Engineer: The target is a prophage protein from Flavobacteriaceae: MSKSKQTPGFSLANCLCSIFGHRYKVSKKVTPHVTEFQCSVCKCEKTTDDRGHIVSLTPERKEINNTLAHFYRKRHRQALEY

The starting minibinder is: SEEEEEEEEEYLIRQILRDMRLEFRQVRRLLREARRSGNPAKVRAYRAKRRTLRKALRMMARLARRMRFGGAAAELEELLEEEEEEEEEEE

The two are predicted to dock like this:
């Protein structure tokens, strides 16, 4: 039985997250259905995907999110919410 | 009221989907024009913008299907299929 636990770069924050789970906080509301999160401990970033699952905020997904946010902010600007 | 905000949000989302469709079509047109004019900087820029918009449209289509906007999702999917067929012909 092979295991994929070869993780380079050990840190105290990653260790704590492995033990206690991540403590995600909302870092950006992209749209009402797409949100970015950042762990307050290890600072890793996550986002919601199209199915509502929490996935890694890869550079590709960040590009997508920025594009969605651009269109959303363009129309939502009339409310002037920040 | 919360009910008014929810109705405004639904209207807002529909406008955003329309804006994305229109911009995608515009970028496709501008890319074709840039290729005809032989402007490599514009071609490179519009190809990058098209790629980003395609990914964003795919994500929005999937989100729209989970929401109450299945018809708008189908329209986005048709647009993306139309563009894929166009690329195959350009090979």
């Amino acid at each position: 039985m092979s295991k994929s636990k070869q993780t380079p770069g050990f840190s105290l924050a990653n260790c704590l997250c492995s033990i206690f789970g991540h403590r995600y906080k909302v870092s950006k509301k992209v749209t009402p259905h797409v949100t970015e999160f950042q762990c307050s401990v290890c600072k890793c970033e996550k986002t919601t995907d199209d199915r509502g699952h929490i996935v890694s905020l890869t550079p590709e997904r960040k590009e997508i999110n920025n594009t969605l946010a651009h269109f959303y902010r363009k129309r939502h600007r009339q409310a002037l919410e920040y | 009221s919360e009910e008014e905000e929810e109705e405004e949000e639904e209207y807002l989302i529909r406008q955003i989907l329309r804006d994305m469709r229109l911009e995608f079509r515009q970028v496709r047109r501008l890319l074709r024009e840039a290729r005809r004019s032989g402007n490599p900087a514009k071609v490179r820029a519009y190809r990058a913008k098209r790629r980003t918009l395609r990914k964003a449209l795919r994500m929005m289509a999937r989100l729209a299907r989970r929401m109450r906007f299945g018809g708008a999702a189908a329209e986005l999917e048709e647009l993306l299929e139309e563009e894929e067929e166009e690329e195959e012909e350009e090979e």

How does it sit?

Analyst: Its first helix lies against target Phe71, Tyr72 and Arg75. Its second follows the target helix from Glu60 to Leu68 and reaches the loops bearing His33 and Asp50. All structures and binding effects here are computed, not measured. Swaps are always in the binder, and their contact partners belong to the target.

Engineer: What about glutamate 9 to tyrosine, glutamate 23 to aspartate, lysine 55 to glutamate and alanine 56 to glycine?

Analyst: Glu9 grazes Pro32, Glu23 meets Phe71, Lys55 salt-bridges Glu60, and Ala56 touches Thr67. The design is far inferior by the score, with no reliable pose. Charge repulsion at Glu60 and a helix-loosening glycine may contribute.

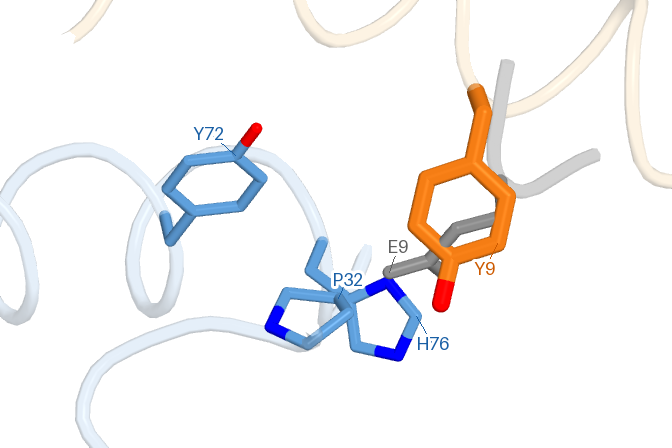
Glutamate 9 to tyrosine, with the old side chain gray, the new orange, and target Pro32, Tyr72 and His76 blue. Dashes in these pictures mark polar contacts in a single prediction; the discussion ignores those that don't recur across predictions.

Engineer: And aspartate 19 to tyrosine, alanine 56 to aspartate, methionine 59 to isoleucine and leucine 63 to valine?

Analyst: Asp19 pairs with Arg75, Ala56 meets Thr67, Met59 contacts Val34, Asp49, Ile64 and Leu68, and Leu63 touches Asp50. The swaps are predicted to destabilize the complex greatly. Placement is uncertain, but burying a charge at 56 could be costly.

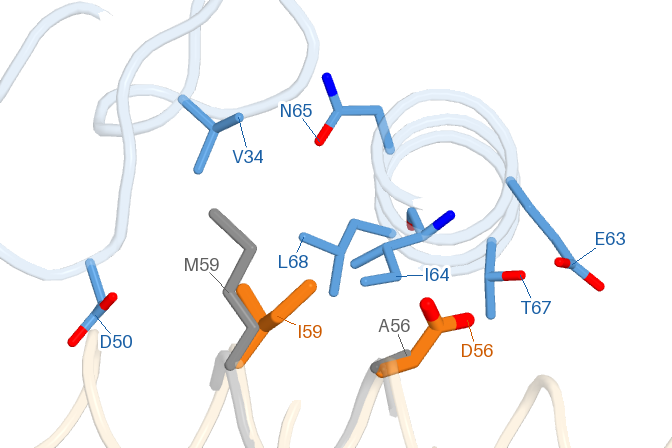
Methionine 59 to isoleucine and alanine 56 to aspartate, overlaid on the parent's pose near target Ile64 and Thr67.

Engineer: Leucine 12 to phenylalanine, methionine 59 to glutamine, arginine 62 to glutamine and leucine 63 to isoleucine?

Analyst: Leu12 rests on Tyr72 and Arg75, Met59 on the patch around Ile64, and the others on Asp50. The modelled interface deteriorates. Phe12 adds His76 and Ile63 shifts to His33, while Gln59 touches only Asp50, suggesting lost hydrophobic packing.

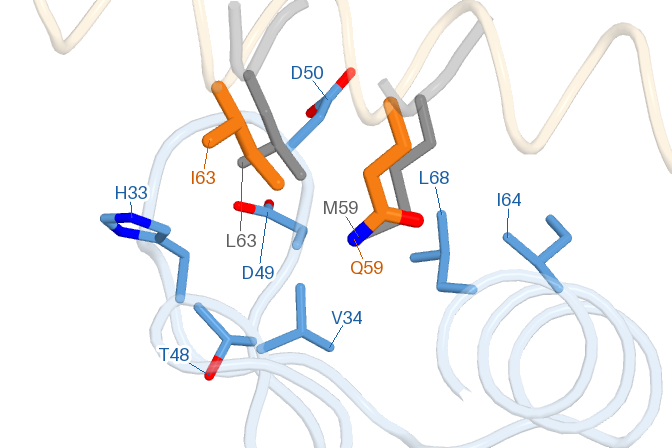
Methionine 59 to glutamine and leucine 63 to isoleucine, near target His33, Asp50 and Ile64.

Engineer: Leucine 12 to phenylalanine, leucine 17 to methionine, leucine 22 to arginine and methionine 60 to leucine?

Analyst: Leu12 contacts Tyr72 and Arg75, Met60 meets Leu68, and the others lack steady partners. This design is predicted to bind more tightly and becomes the parent. Phe12 keeps both neighbours, perhaps covering them better with its ring, while Leu60 only brushes the target. Elsewhere, Gln15 hydrogen-bonds to Arg75 and Arg62 salt-bridges Asp50. No single swap can take the credit.

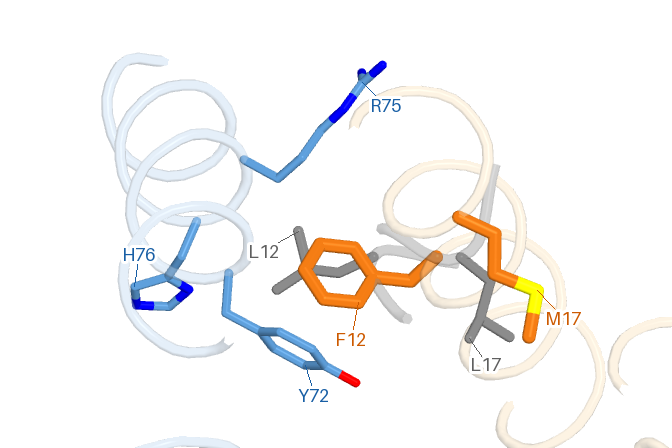
Leucine 12 to phenylalanine and leucine 17 to methionine, with target Tyr72 and Arg75.

Engineer: How about isoleucine 13 to tyrosine, arginine 18 to leucine, aspartate 19 to glutamate and glutamate 23 to methionine?

Analyst: Ile13 touches Tyr72, Arg18 sits near Arg75, and both acids meet Phe71. The set is predicted to be strongly deleterious, leaving no settled pose. Lengthening Asp19 may upset its bridge to Arg75.

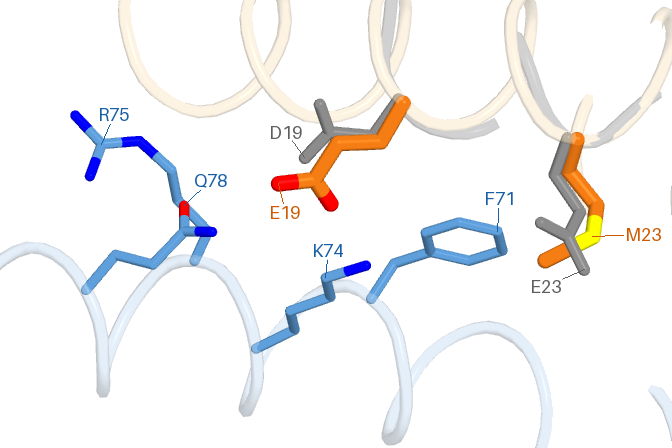
Aspartate 19 to glutamate and glutamate 23 to methionine, near target Phe71 and Arg75.

Engineer: Glutamine 15 to glutamate, arginine 18 to glutamine, lysine 55 to arginine and leucine 63 to tryptophan?

Analyst: The first two neighbour Arg75, Lys55 pairs with Glu60, and Leu63 contacts Val34 and Asp50. The modelled interface deteriorates sharply, although Glu15 bridges to Arg75 and Arg55 retains Glu60. Trp63 reaches Leu68 while Met59 loses Ile64, so the bulky ring may disturb nearby packing.

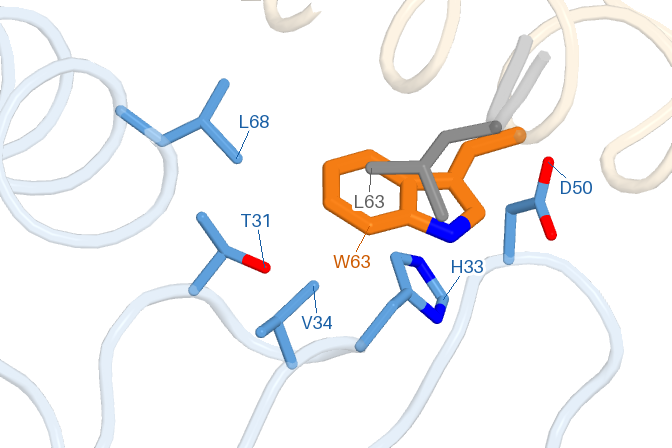
Leucine 63 to tryptophan, near target His33, Val34 and Leu68.

Engineer: Glutamate 9 to aspartate, glutamine 15 to leucine and leucine 63 to alanine?

Analyst: Glu9 hydrogen-bonds to His33 and Gln15 to Arg75, while Leu63 leans on Val34 and Asp50. The design is predicted to bind much more weakly and cannot be placed reliably. Leucine cannot make that hydrogen bond, and alanine probably leaves a gap.

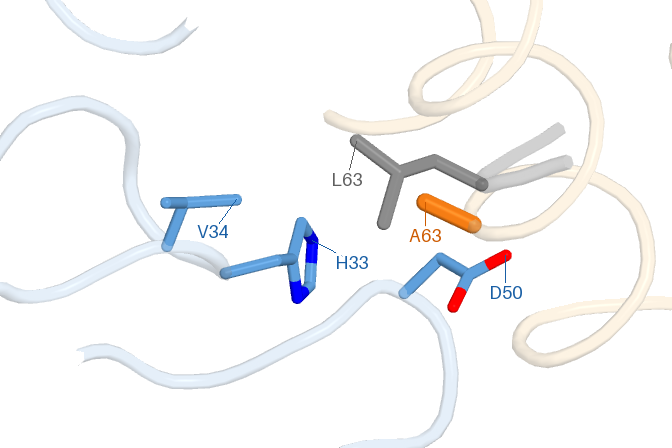
Leucine 63 to alanine, near target Val34 and Asp50.

Engineer: What of lysine 55 to valine, methionine 59 to alanine, leucine 60 to arginine and leucine 63 to isoleucine?

Analyst: Lys55 bridges to Glu60, Met59 covers Ile64 and Leu68, Leu60 skims Leu68, and Leu63 meets Val34. This is far inferior by the score, with its pose unresolved. Removing a salt bridge and hydrophobic cover together is a plausible cause.

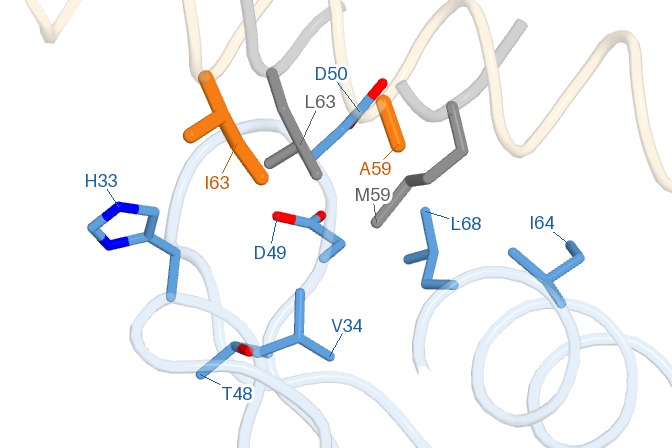
Methionine 59 to alanine and leucine 63 to isoleucine, near target Val34, Ile64 and Leu68.

Engineer: Phenylalanine 12 to leucine, isoleucine 16 to valine, methionine 20 to tyrosine and threonine 52 to serine?

Analyst: The first three together cover Leu68, Phe71, Tyr72 and Arg75, and Thr52 hydrogen-bonds to Glu63. The swaps are predicted to destabilize the complex severely. No dependable pose emerges, perhaps because the fit around the target's rings is spoiled.

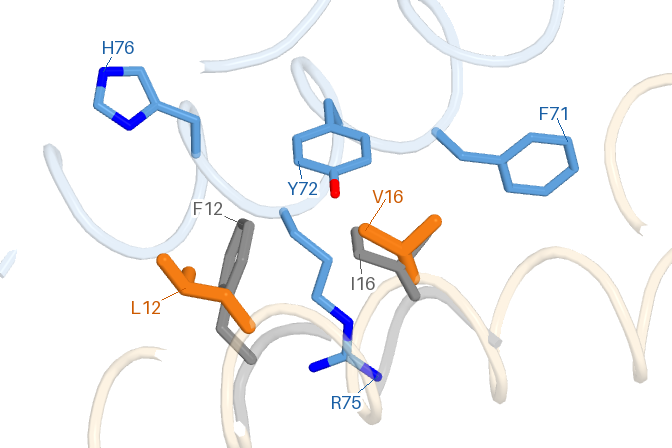
Phenylalanine 12 to leucine and isoleucine 16 to valine, overlaid on the parent's pose near target Phe71 and Tyr72.

Engineer: Arginine 18 to glutamine, aspartate 19 to tyrosine, leucine 60 to methionine and methionine 67 to histidine?

Analyst: Arg18 lies near Arg75, Asp19 pairs with it, Leu60 grazes Leu68, and Met67 touches His33. The modelled interface deteriorates greatly. His67 keeps His33, and Tyr19 lies against Phe71 and Arg75, but the salt bridge is gone, which likely matters.

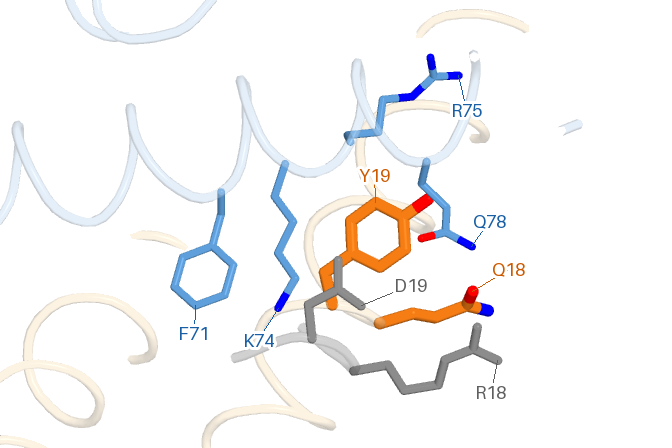
Aspartate 19 to tyrosine and arginine 18 to glutamine, near target Phe71 and Arg75.

Engineer: And glutamate 9 to aspartate, isoleucine 16 to leucine, methionine 20 to isoleucine and leucine 53 to isoleucine?

Analyst: Glu9 bonds to His33, and the rest surround Phe71. The combination is predicted to be highly deleterious, with no trustworthy placement. Those three stay hydrophobic, so shape may count as much as chemistry.

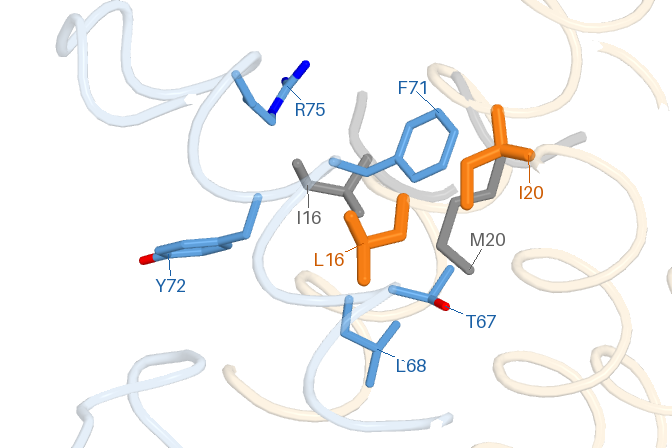
Isoleucine 16 to leucine and methionine 20 to isoleucine, near target Leu68 and Phe71.

Engineer: Aspartate 19 to isoleucine, threonine 52 to tyrosine and methionine 59 to lysine?

Analyst: Their partners include Arg75, Glu63 and Leu68, respectively. The design is predicted to bind far more weakly, and its contacts are uncertain. It probably suffers from losing the Arg75 bridge and bringing charge to a hydrophobic patch.

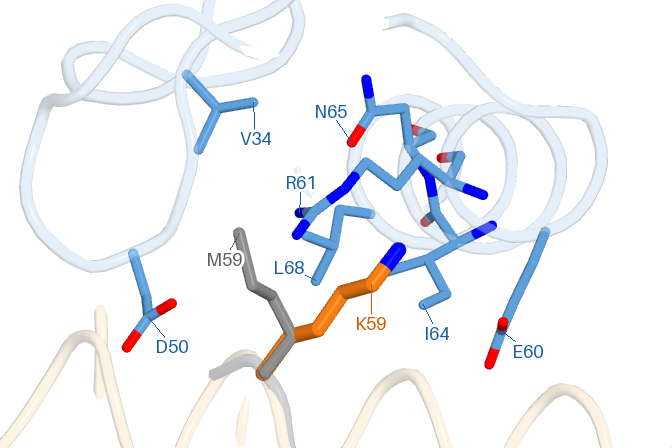
Methionine 59 to lysine, overlaid on the parent's pose near target Val34, Ile64 and Leu68.

Engineer: Threonine 52 to isoleucine, leucine 63 to isoleucine and leucine 76 to glutamine?

Analyst: Thr52 bonds to Glu63, Leu63 meets Val34 and Asp50, and Leu76, in the third helix, has no steady partner. The modelled interface improves, making this the parent. Ile52 contacts Glu63 and Ile64, Ile63 contacts His33 and Asp50, and Arg51 gains a bridge to Glu60. Met59 loses Ile64, but Ile52's hydrophobic packing may compensate, though its effect is not isolated.

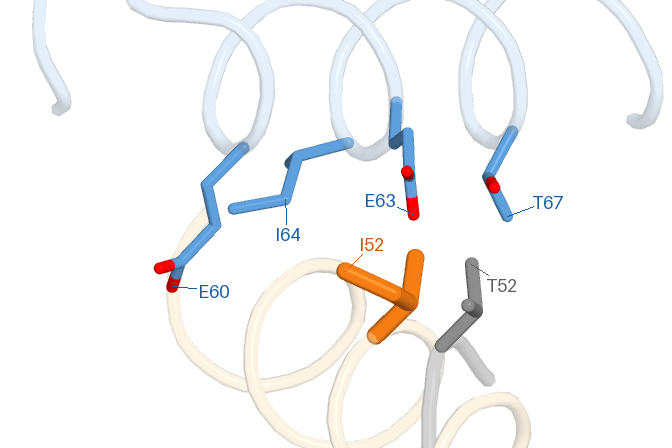
Threonine 52 to isoleucine, near target Glu63 and Ile64.

Engineer: How about arginine 51 to tyrosine, alanine 56 to glutamine and arginine 66 to proline?

Analyst: Arg51 pairs with Glu60, Ala56 nestles against Thr67 and Leu68, and Arg66 bonds to Asp50's backbone. This is far inferior by the score, without a credible pose. Glutamine may crowd the interface, and proline may distort the helix.

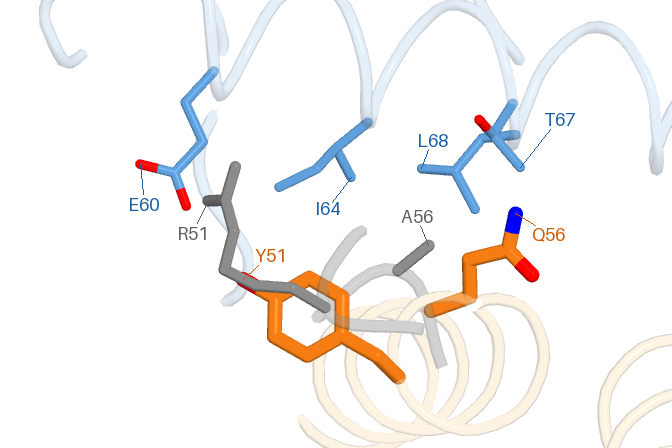
Alanine 56 to glutamine and arginine 51 to tyrosine, near target Glu60, Thr67 and Leu68.

Engineer: Glutamate 9 to leucine, isoleucine 13 to lysine, isoleucine 16 to tyrosine and methionine 20 to alanine?

Analyst: Glu9 bonds to His33, Ile13 brushes Tyr72, and the other two press against Phe71. The swaps are predicted to destabilize the complex greatly. The pose is unclear, but crowding at 16 and a cavity at 20 seem plausible.

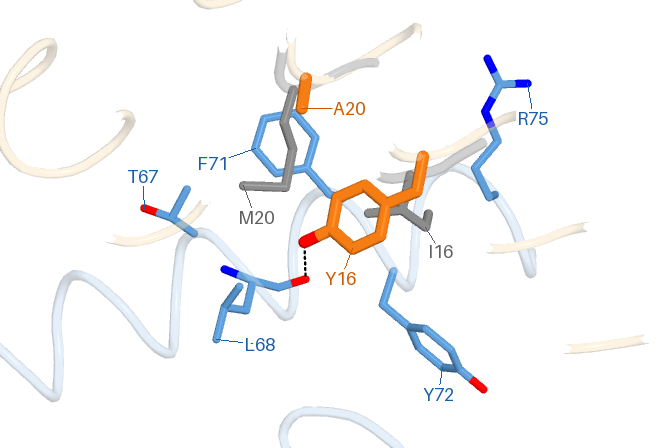
Isoleucine 16 to tyrosine and methionine 20 to alanine, near target Leu68, Phe71 and Tyr72.

Engineer: Glutamate 8 to aspartate, isoleucine 52 to asparagine, arginine 66 to aspartate and methionine 67 to serine?

Analyst: Glu8 skims Arg77, Ile52 covers Glu63 and Ile64, Arg66 bonds to Asp50, and Met67 meets His33. The set is predicted to be strongly deleterious. Asn52 hydrogen-bonds to Thr67 and Ile64's backbone, but Asp66 and Ser67 hardly reach the loops, and Arg51 loses Glu60. Those losses probably outweigh the new bonds.

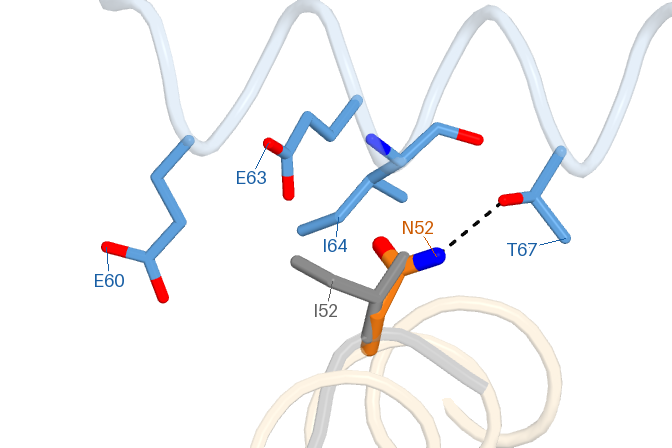
Isoleucine 52 to asparagine, near target Glu63, Ile64 and Thr67.

Engineer: Which design is best overall?

Analyst: The one carrying binder Phe12, Met17, Arg22, Ile52, Leu60, Ile63 and Gln76. It has a confidently modelled interface and is far superior to the start by the score: SEEEEEEEEEYFIRQIMRDMRREFRQVRRLLREARRSGNPAKVRAYRAKRRILRKALRMLARIARRMRFGGAAAEQEELLEEEEEEEEEEE

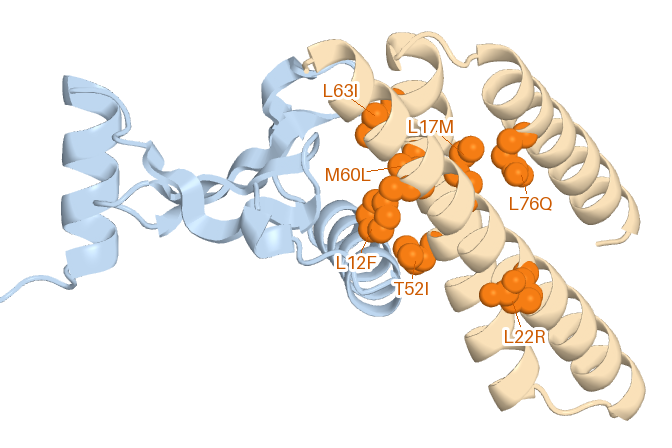
The final complex, with the target pale blue, the binder pale orange and changed side chains as orange spheres.

Engineer: What does this target want from a binder?

Analyst: The predictions favor a closely fitted hydrophobic centre. Binder Phe12, Ile16, Met20 and Leu53 gather around target Phe71 and Tyr72, while binder Ile52, a small Ala56, Met59, Ile63 and Met67 run from target Ile64 to His33. Polar partners line the rim: binder Asp19 for target Arg75, Glu9 for His33, Arg51 and Lys55 for Glu60, and Arg62 and Arg66 for Asp50.

They disfavor replacing binder Asp19 or Ala56, reshaping positions 16 and 20, making 59 small or polar, and putting tryptophan or alanine at 63. Because the swaps came in groups, each preference remains an inference.